# Antibody mutations at the surface of an ankyrin repeat protein

The target is an ankyrin repeat domain-containing protein from Actinomycetes. Its site is mostly helical, with many aspartates and glutamates among hydrophobic and neutral polar residues.

Target sequence: MTDFDLSALRERAESGDETALDELIQLAVELGDMDELRRLADGGSADATDELIQLAGELGDMQELRRLADGGSSDAADQLIELATERDDLDELRRLADLGNITAAEQLAELTAE

Starting antibody Fv: VH: QVQLVQSGAEVKKPGASVKVSCKASGYYFTVRVLHWVRQAPGQGLEWMGRIALLNDLIKYAPRLQDRVTMTRDTSTSTVYMELSSLRSEDTAVYYCARFLLLFRSDPVVWGQGTTVTVSS VL: DVVMTQSPLSLPVTLGQPASISCKSSQHNSNSRRNRYFNWFQQRPGQSPRRLIYKASNRDSGVPDRFSGSGSGTDFTLKISRVEAEDVGVYYCMQHRPWSLTFGQGTRLEIK

Co-folded model of the target and the binder:
Amino acid sequence: MTDFDLSALRERAESGDETALDELIQLAVELGDMDELRRLADGGSADATDELIQLAGELGDMQELRRLADGGSSDAADQLIELATERDDLDELRRLADLGNITAAEQLAELTAE
Amino acid sequence: QVQLVQSGAEVKKPGASVKVSCKASGYYFTVRVLHWVRQAPGQGLEWMGRIALLNDLIKYAPRLQDRVTMTRDTSTSTVYMELSSLRSEDTAVYYCARFLLLFRSDPVVWGQGTTVTVSS
Amino acid sequence: DVVMTQSPLSLPVTLGQPASISCKSSQHNSNSRRNRYFNWFQQRPGQSPRRLIYKASNRDSGVPDRFSGSGSGTDFTLKISRVEAEDVGVYYCMQHRPWSLTFGQGTRLEIK
Repeated sequence: MTDFDLSALRERAESGDETALDELIQLAVELGDMDELRRLADGGSADATDELIQLAGELGDMQELRRLADGGSSDAADQLIELATERDDLDELRRLADLGNITAAEQLAELTAE
Repeated sequence: QVQLVQSGAEVKKPGASVKVSCKASGYYFTVRVLHWVRQAPGQGLEWMGRIALLNDLIKYAPRLQDRVTMTRDTSTSTVYMELSSLRSEDTAVYYCARFLLLFRSDPVVWGQGTTVTVSS
Repeated sequence: DVVMTQSPLSLPVTLGQPASISCKSSQHNSNSRRNRYFNWFQQRPGQSPRRLIYKASNRDSGVPDRFSGSGSGTDFTLKISRVEAEDVGVYYCMQHRPWSLTFGQGTRLEIK
């Protein structure tokens, strides 16, 4: 099973051990551990942020993507727009367009054109 | 290391269906998303769709969505792709593949391919 | 909706000479940060494809340093500094979208 001491790995990462941080991110990615990736992303890890966005897109997690997009991630906004378009979620596209997202405005116009 | 082992070659008649299996082996909890890609003789690669194994969220290629079905059996770590109403242009090698994590170059793993021949 | 267009589609090269393959993505509703999603694959005769380049410019494990990728936005290039006999095959660019993939048509590299 696992001989892995997760708490020790987290302590090393929190103390600035970059190798421990990389290992923790990779484990969270392999397990699909959204909570761990979110914790690391909120702690300032750009790599964890990238992996969180990827996992949220893979799982169709609109709420997580919305949070990241509203926090300034253009990658998360792109994935949110693609999911909203796929799901015909005009309200989400309209919300993003009202916030100034040009791609969302273009997608909204396309979906509502007759 | 994750290995993807596919079922053997199949010969089918037009109008039939084919179901290709892809079994993940090795350290199986790391197989998050599995893609299906096919290649007709002398042609390029065509993406058919994907299944996210954590929540069974599926996306099919629009050209194929009316004829393709993807399912999985968690007890055997196996994913299935079924293509119905076969035509001669469905003759191809069918691959399952796991790839693409943004953070790190996760190993891209392809199955060995399954040849499906559709002929009368 | 995204189309990946490769050029040339056929590339005869003399052994030891350089080779260059171009791939252009249609820019319909695209974000400029697409480099993260851009890949190059090699398919040798009779084999499954293998990845050469990820994130537009990073070589995958075991890929010789004569292969390099460059580009951004909608224009990407794969270069081989000195073509060897084992480089014969078809080369595909690929761009993943949030949950789908798009391949270029392929470039067949052959030794003259």

All verdicts on binding are computed from predicted structures, and neither verdicts nor structures are measured. Numbering is sequential along each chain. Binder residues are marked heavy or light, and unmarked residues are the target's. Each variant is built on, and compared with, the best design so far.

## The heavy loops and CDR-L3

Problem: Heavy L101 has no consistent target partner, while light W99 rests against L83. What does heavy L101Y + light W99R do?

Solution: It is expected to hurt badly and is dropped. The binder cannot be placed reliably. A charge beside hydrophobic L83 may be unwelcome, but the tyrosine could also be responsible.

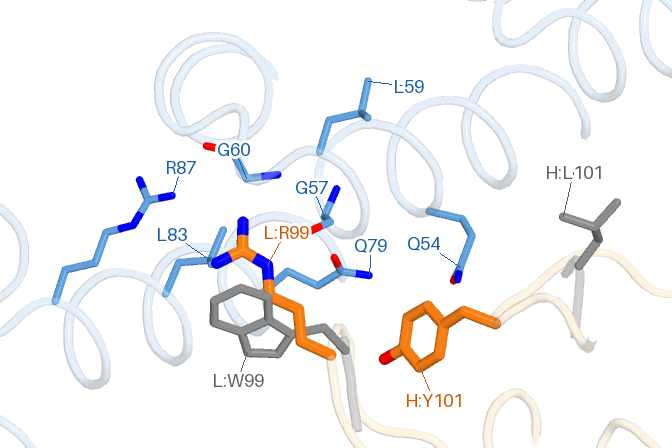
Light W99R + heavy L101Y overlaid on the earlier pose near Q54, L83 and R87, with old side chains gray, new ones orange and target residues blue. These views use one predicted model apiece and draw its polar contacts as dashes; the text goes by what most predictions agree on, which may be fewer bonds.

Problem: Heavy N55 lies against L59 and hydrogen-bonds to its backbone, and light H96 grazes Q54. How does heavy N55F + light H96S fare?

Solution: This variant is also expected to hurt greatly, so the start stays. Its placement is uncertain. Phenylalanine's side chain cannot supply the hydrogen bond, which may explain part of the loss.

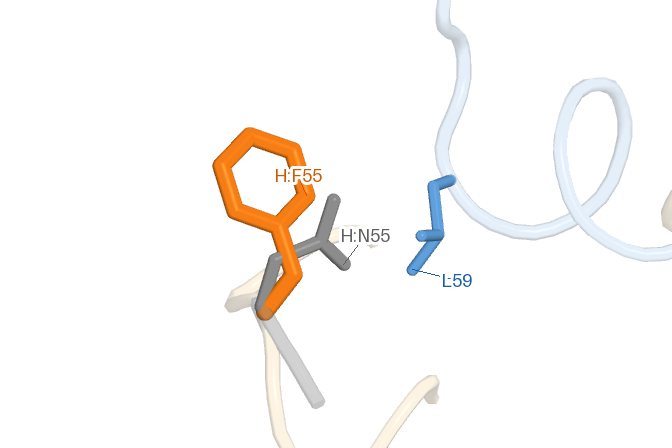
Heavy N55F beside L59, overlaid on the earlier pose.

Problem: Heavy R50 hydrogen-bonds to the E58 backbone. Heavy F103 contacts D22, I25, D47 and E51, with a backbone hydrogen bond to E51. What about heavy R50N + heavy F103M?

Solution: Little change is expected, and the pair is not kept. Heavy N50 loses contact, while heavy M103 still meets D22, I25 and E51. The binder shifts, bringing light K55 into a salt bridge with D50 and light P98 against G57, perhaps offsetting the losses.

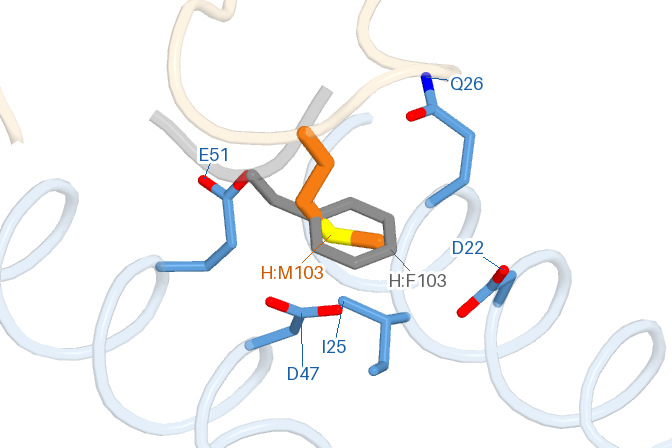
Heavy F103M with D22, I25, D47 and E51.

Problem: Light Y37 brushes Q54 and D75, light P98 sits against Q79, and light W99 against L83. What follows from light Y37L + light P98N + light W99V?

Solution: The trio is expected to hurt and is set aside. No dependable arrangement emerges. Losing proline may loosen CDR-L3, though no mutation can be singled out.

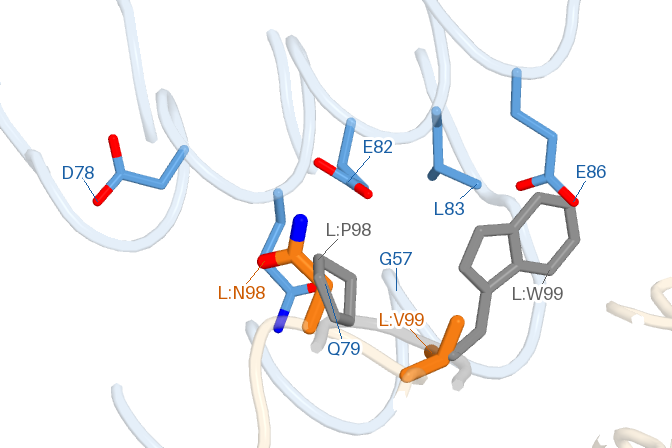
Light P98N + light W99V near Q79, E82 and L83.

## The loops facing the acidic helices

Problem: Heavy P107 and light S30 lack stable contacts, while light R33 forms a salt bridge with D75. What comes of heavy P107R + light S30L + light R33F?

Solution: Together they are expected to help, and all carry forward. In a shifted pose, light L30 lies against T103 and Q107, and heavy R104 pairs with D47. Neither heavy R107 nor light F33 holds a contact. The new packing and charge pair may outweigh the lost bridge.

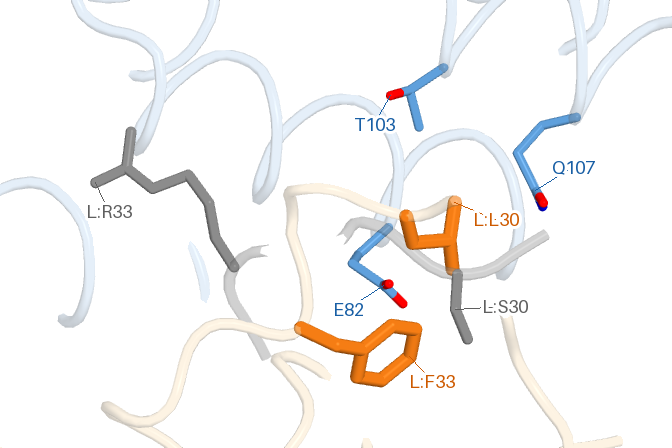
Light R33F + light S30L near E82, T103 and Q107, with the old binder overlaid on the new pose.

Problem: Heavy R32 touches L55 and forms a salt bridge with E58. Heavy F103 meets I25, D47 and E51, its backbone bonding to E51. How does heavy R32Y + heavy F103R compare?

Solution: It is expected to hurt and is discarded. The binder sits differently, with heavy Y32 against F4 and L27 and heavy R103 paired with D22. Losing the E58 bridge may remove an anchor, but the two effects are not separated.

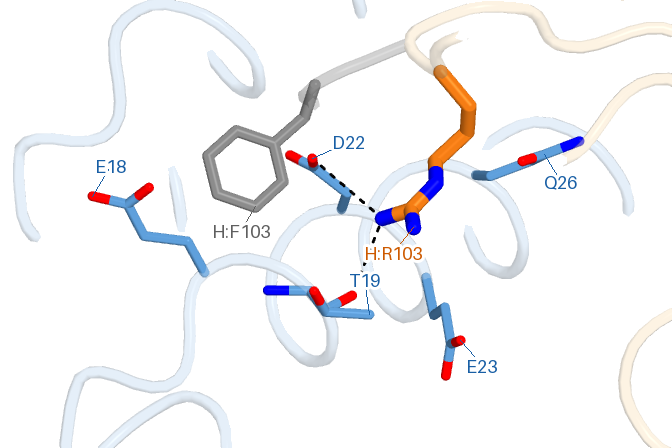
Heavy F103R near D22, E23 and Q26, with the old binder overlaid on the new pose.

Problem: Heavy F29 now has no regular partner, and light R97 lies against E82 in a salt bridge. What does heavy F29M + light R97S bring?

Solution: This pair is expected to help and joins the best design so far. Light S97 hydrogen-bonds to E82, and heavy M29 grazes E30. Salt bridges link heavy R107 to E30 and light K55 to D50. Heavy L102 gains packing against D50 as heavy F103 loses it against E51. The benefit may be largely indirect.

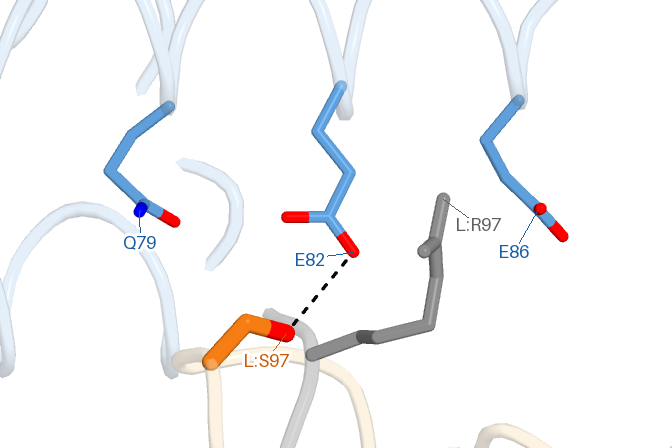
Light R97S with Q79, E82 and E86.

Problem: Light S32 hydrogen-bonds to D75 and D78, while light R36 makes salt bridges with D50 and D75. What happens with light S32H + light R36Y?

Solution: The expected effect is neutral, and neither is retained. Light H32 bonds to D78 through its backbone, light Y36 touches and hydrogen-bonds to D50, and heavy L102 leaves D50. Hydrogen bonding may partly replace the charge pairs.

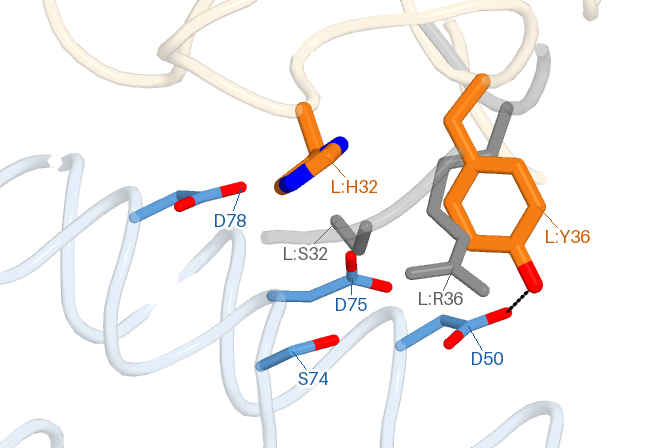
Light R36Y + light S32H near D50, D75 and D78.

## CDR-H2 and the light-chain loops

Problem: Heavy L54 and heavy N55 both touch L59, the latter also bonding to its backbone. Light S100 skims E82. What results from heavy L54I + heavy N55H + light S100T?

Solution: The variant is expected to hurt severely and is dropped, with no trustworthy placement. Both replacements of heavy N55 accompany large losses, suggesting that asparagine fits closely here, although neither is tested alone.

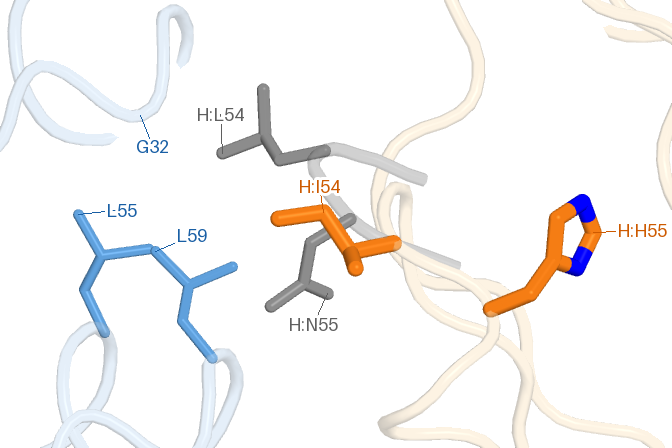
Heavy N55H + heavy L54I near G32, L55 and L59, overlaid on the earlier pose.

Problem: Light N29 bonds through its backbone to T103, light R34 forms a salt bridge with D78, and light S97 hydrogen-bonds to E82. How about light N29R + light R34H + light S97T?

Solution: Predicted binding stays about level, so these are left out. Light R29 keeps T103, hydrogen-bonds to Q107 and pairs with E110. Light T97 retains E82, but light H34 loses D78. Although neighboring residues gain contacts, one salt bridge may simply be traded for another.

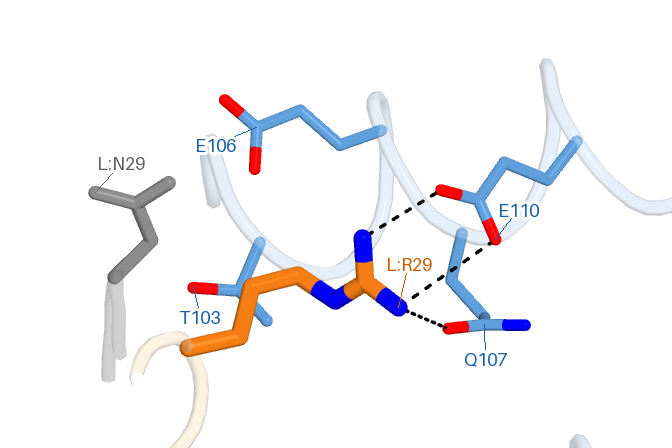
Light N29R with T103, Q107 and E110.

Problem: Heavy R104 now forms a salt bridge with D22, and light W99 covers E82, L83 and E86. What does heavy R104N + light W99V do?

Solution: It is expected to help, and both mutations stay. Heavy N104 has no lasting contact, and light V99 only brushes G57 and E82. Heavy L54 gains G32 and heavy F103 regains E51, while light S97 loses E82 and light P98 loses E58. These contacts do not clearly explain the gain.

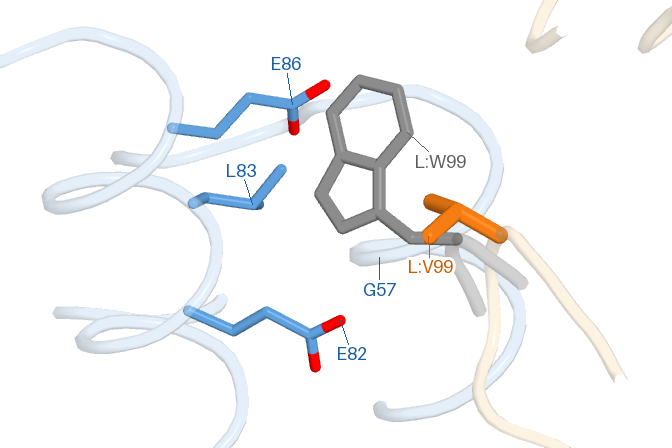
Light W99V among G57, E82, L83 and E86.

Problem: Heavy L57 rests on L59, and light Y37 lightly meets I53 and Q54. Where does heavy L57K + light Y37F lead?

Solution: The pair is expected to hurt sharply and is rejected. The binder adopts another pose, with heavy K57 against R87 and light F37 against T103 and Q107. Lysine may suit the L59 patch poorly, and the missing tyrosine hydroxyl could also matter.

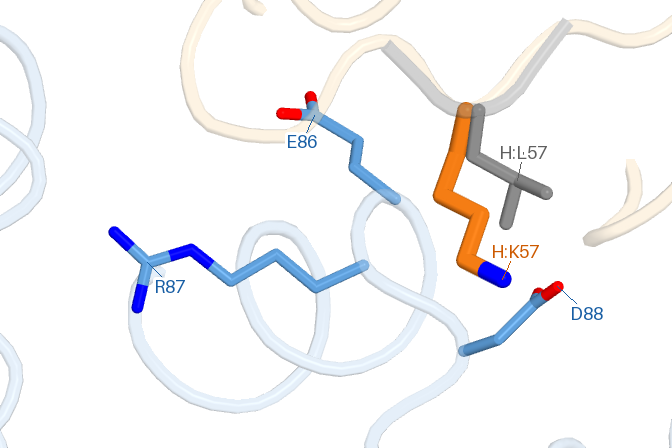
Heavy L57K near E86, R87 and D88, with the old binder overlaid on the new pose.

## The heavy chain around E51 and E58

Problem: Heavy F103 lies against I25, Q26 and E51, while heavy S105 has no settled partner. What is the effect of heavy F103R + heavy S105N?

Solution: This variant is expected to help and is adopted. Heavy R103 still touches I25 and E51, hydrogen-bonds to Q26, and forms salt bridges with D22 and D47. Heavy N105 stays unengaged, light Y37 gains a hydrogen bond to D75, and light R36 loses packing against D50. Arginine plausibly supplies both packing and complementary charge, which casts suspicion on heavy R32Y in the earlier pairing, though the background differs.

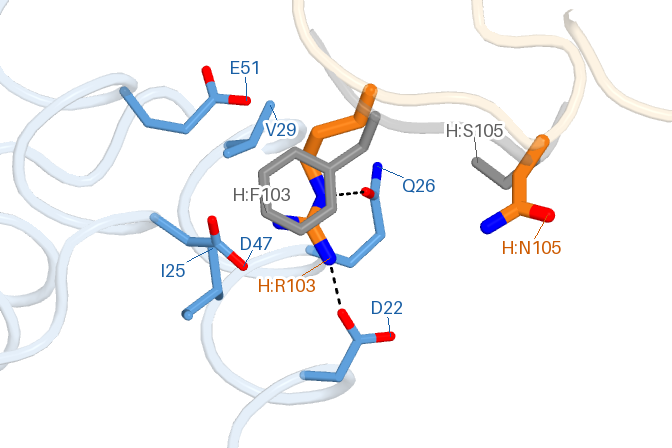
Heavy F103R + heavy S105N near D22, I25, Q26, D47 and E51.

Problem: Heavy R32 bonds to the V29 backbone, touches G32 and L55, and pairs with E58. Heavy R50 touches E58 and bonds to its backbone. How does heavy R32H + heavy R50N fare?

Solution: It is expected to hurt greatly and is not kept. The pose shifts, with heavy H32 retaining V29 and L55 but neither new residue holding E58. Since heavy R50N appears earlier in a neutral variant, losing the heavy R32 salt bridge is the likelier cause.

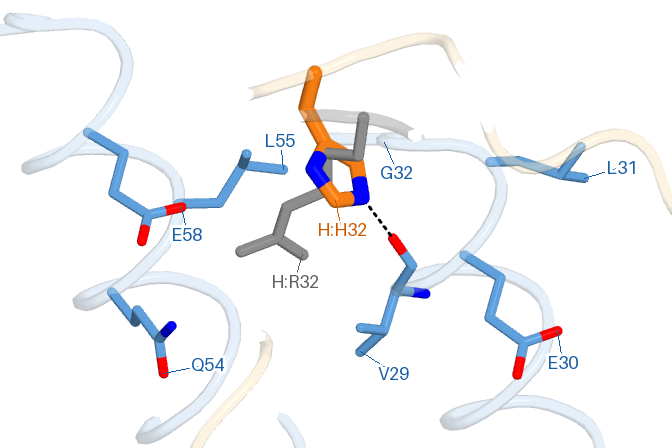
Heavy R32H with V29, G32, L55 and E58.

## The whole interface

The overall best design carries heavy F29M + heavy F103R + heavy R104N + heavy S105N + heavy P107R + light S30L + light R33F + light R97S + light W99V. Together these are expected to help greatly relative to the start, and the interface is modelled with confidence.

Final sequences: VH: QVQLVQSGAEVKKPGASVKVSCKASGYYMTVRVLHWVRQAPGQGLEWMGRIALLNDLIKYAPRLQDRVTMTRDTSTSTVYMELSSLRSEDTAVYYCARFLLLRNNDRVVWGQGTTVTVSS VL: DVVMTQSPLSLPVTLGQPASISCKSSQHNLNSFRNRYFNWFQQRPGQSPRRLIYKASNRDSGVPDRFSGSGSGTDFTLKISRVEAEDVGVYYCMQHSPVSLTFGQGTRLEIK

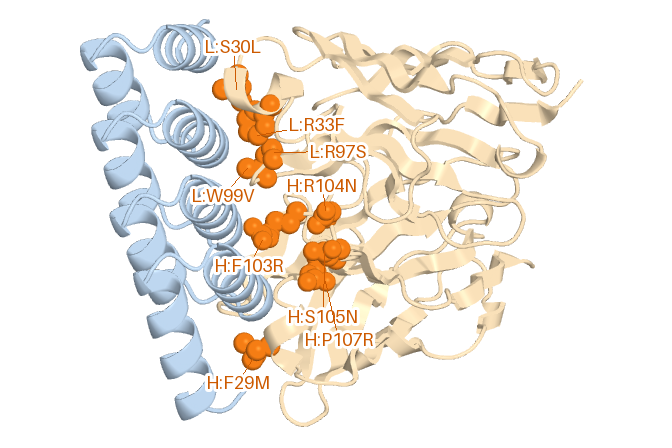
The final complex, with the target pale blue, the binder pale orange and side chains that differ from the start as orange spheres.

The predictions favor positive side chains that reach specific acids: heavy R32 at E58, heavy R103 at D22 and D47, heavy R107 at E30, heavy K59 at E86, and light R36 and light K55 at D50. Around L59, they favor hydrophobic heavy L54 and heavy L57, with heavy N55 bonding to the target backbone. The light chain adds compact nonpolar packing from light L30, light P98 and light V99 around E82, and hydrogen bonds from light Y37 to D75 and Q79.

Positive charge is not favored everywhere, since several helpful variants remove an arginine. The predictions argue against replacing heavy R32 or heavy N55 with rings, or putting a positive charge at heavy position 57 or light position 99. Because every variant combines mutations, these preferences for single positions remain inferences.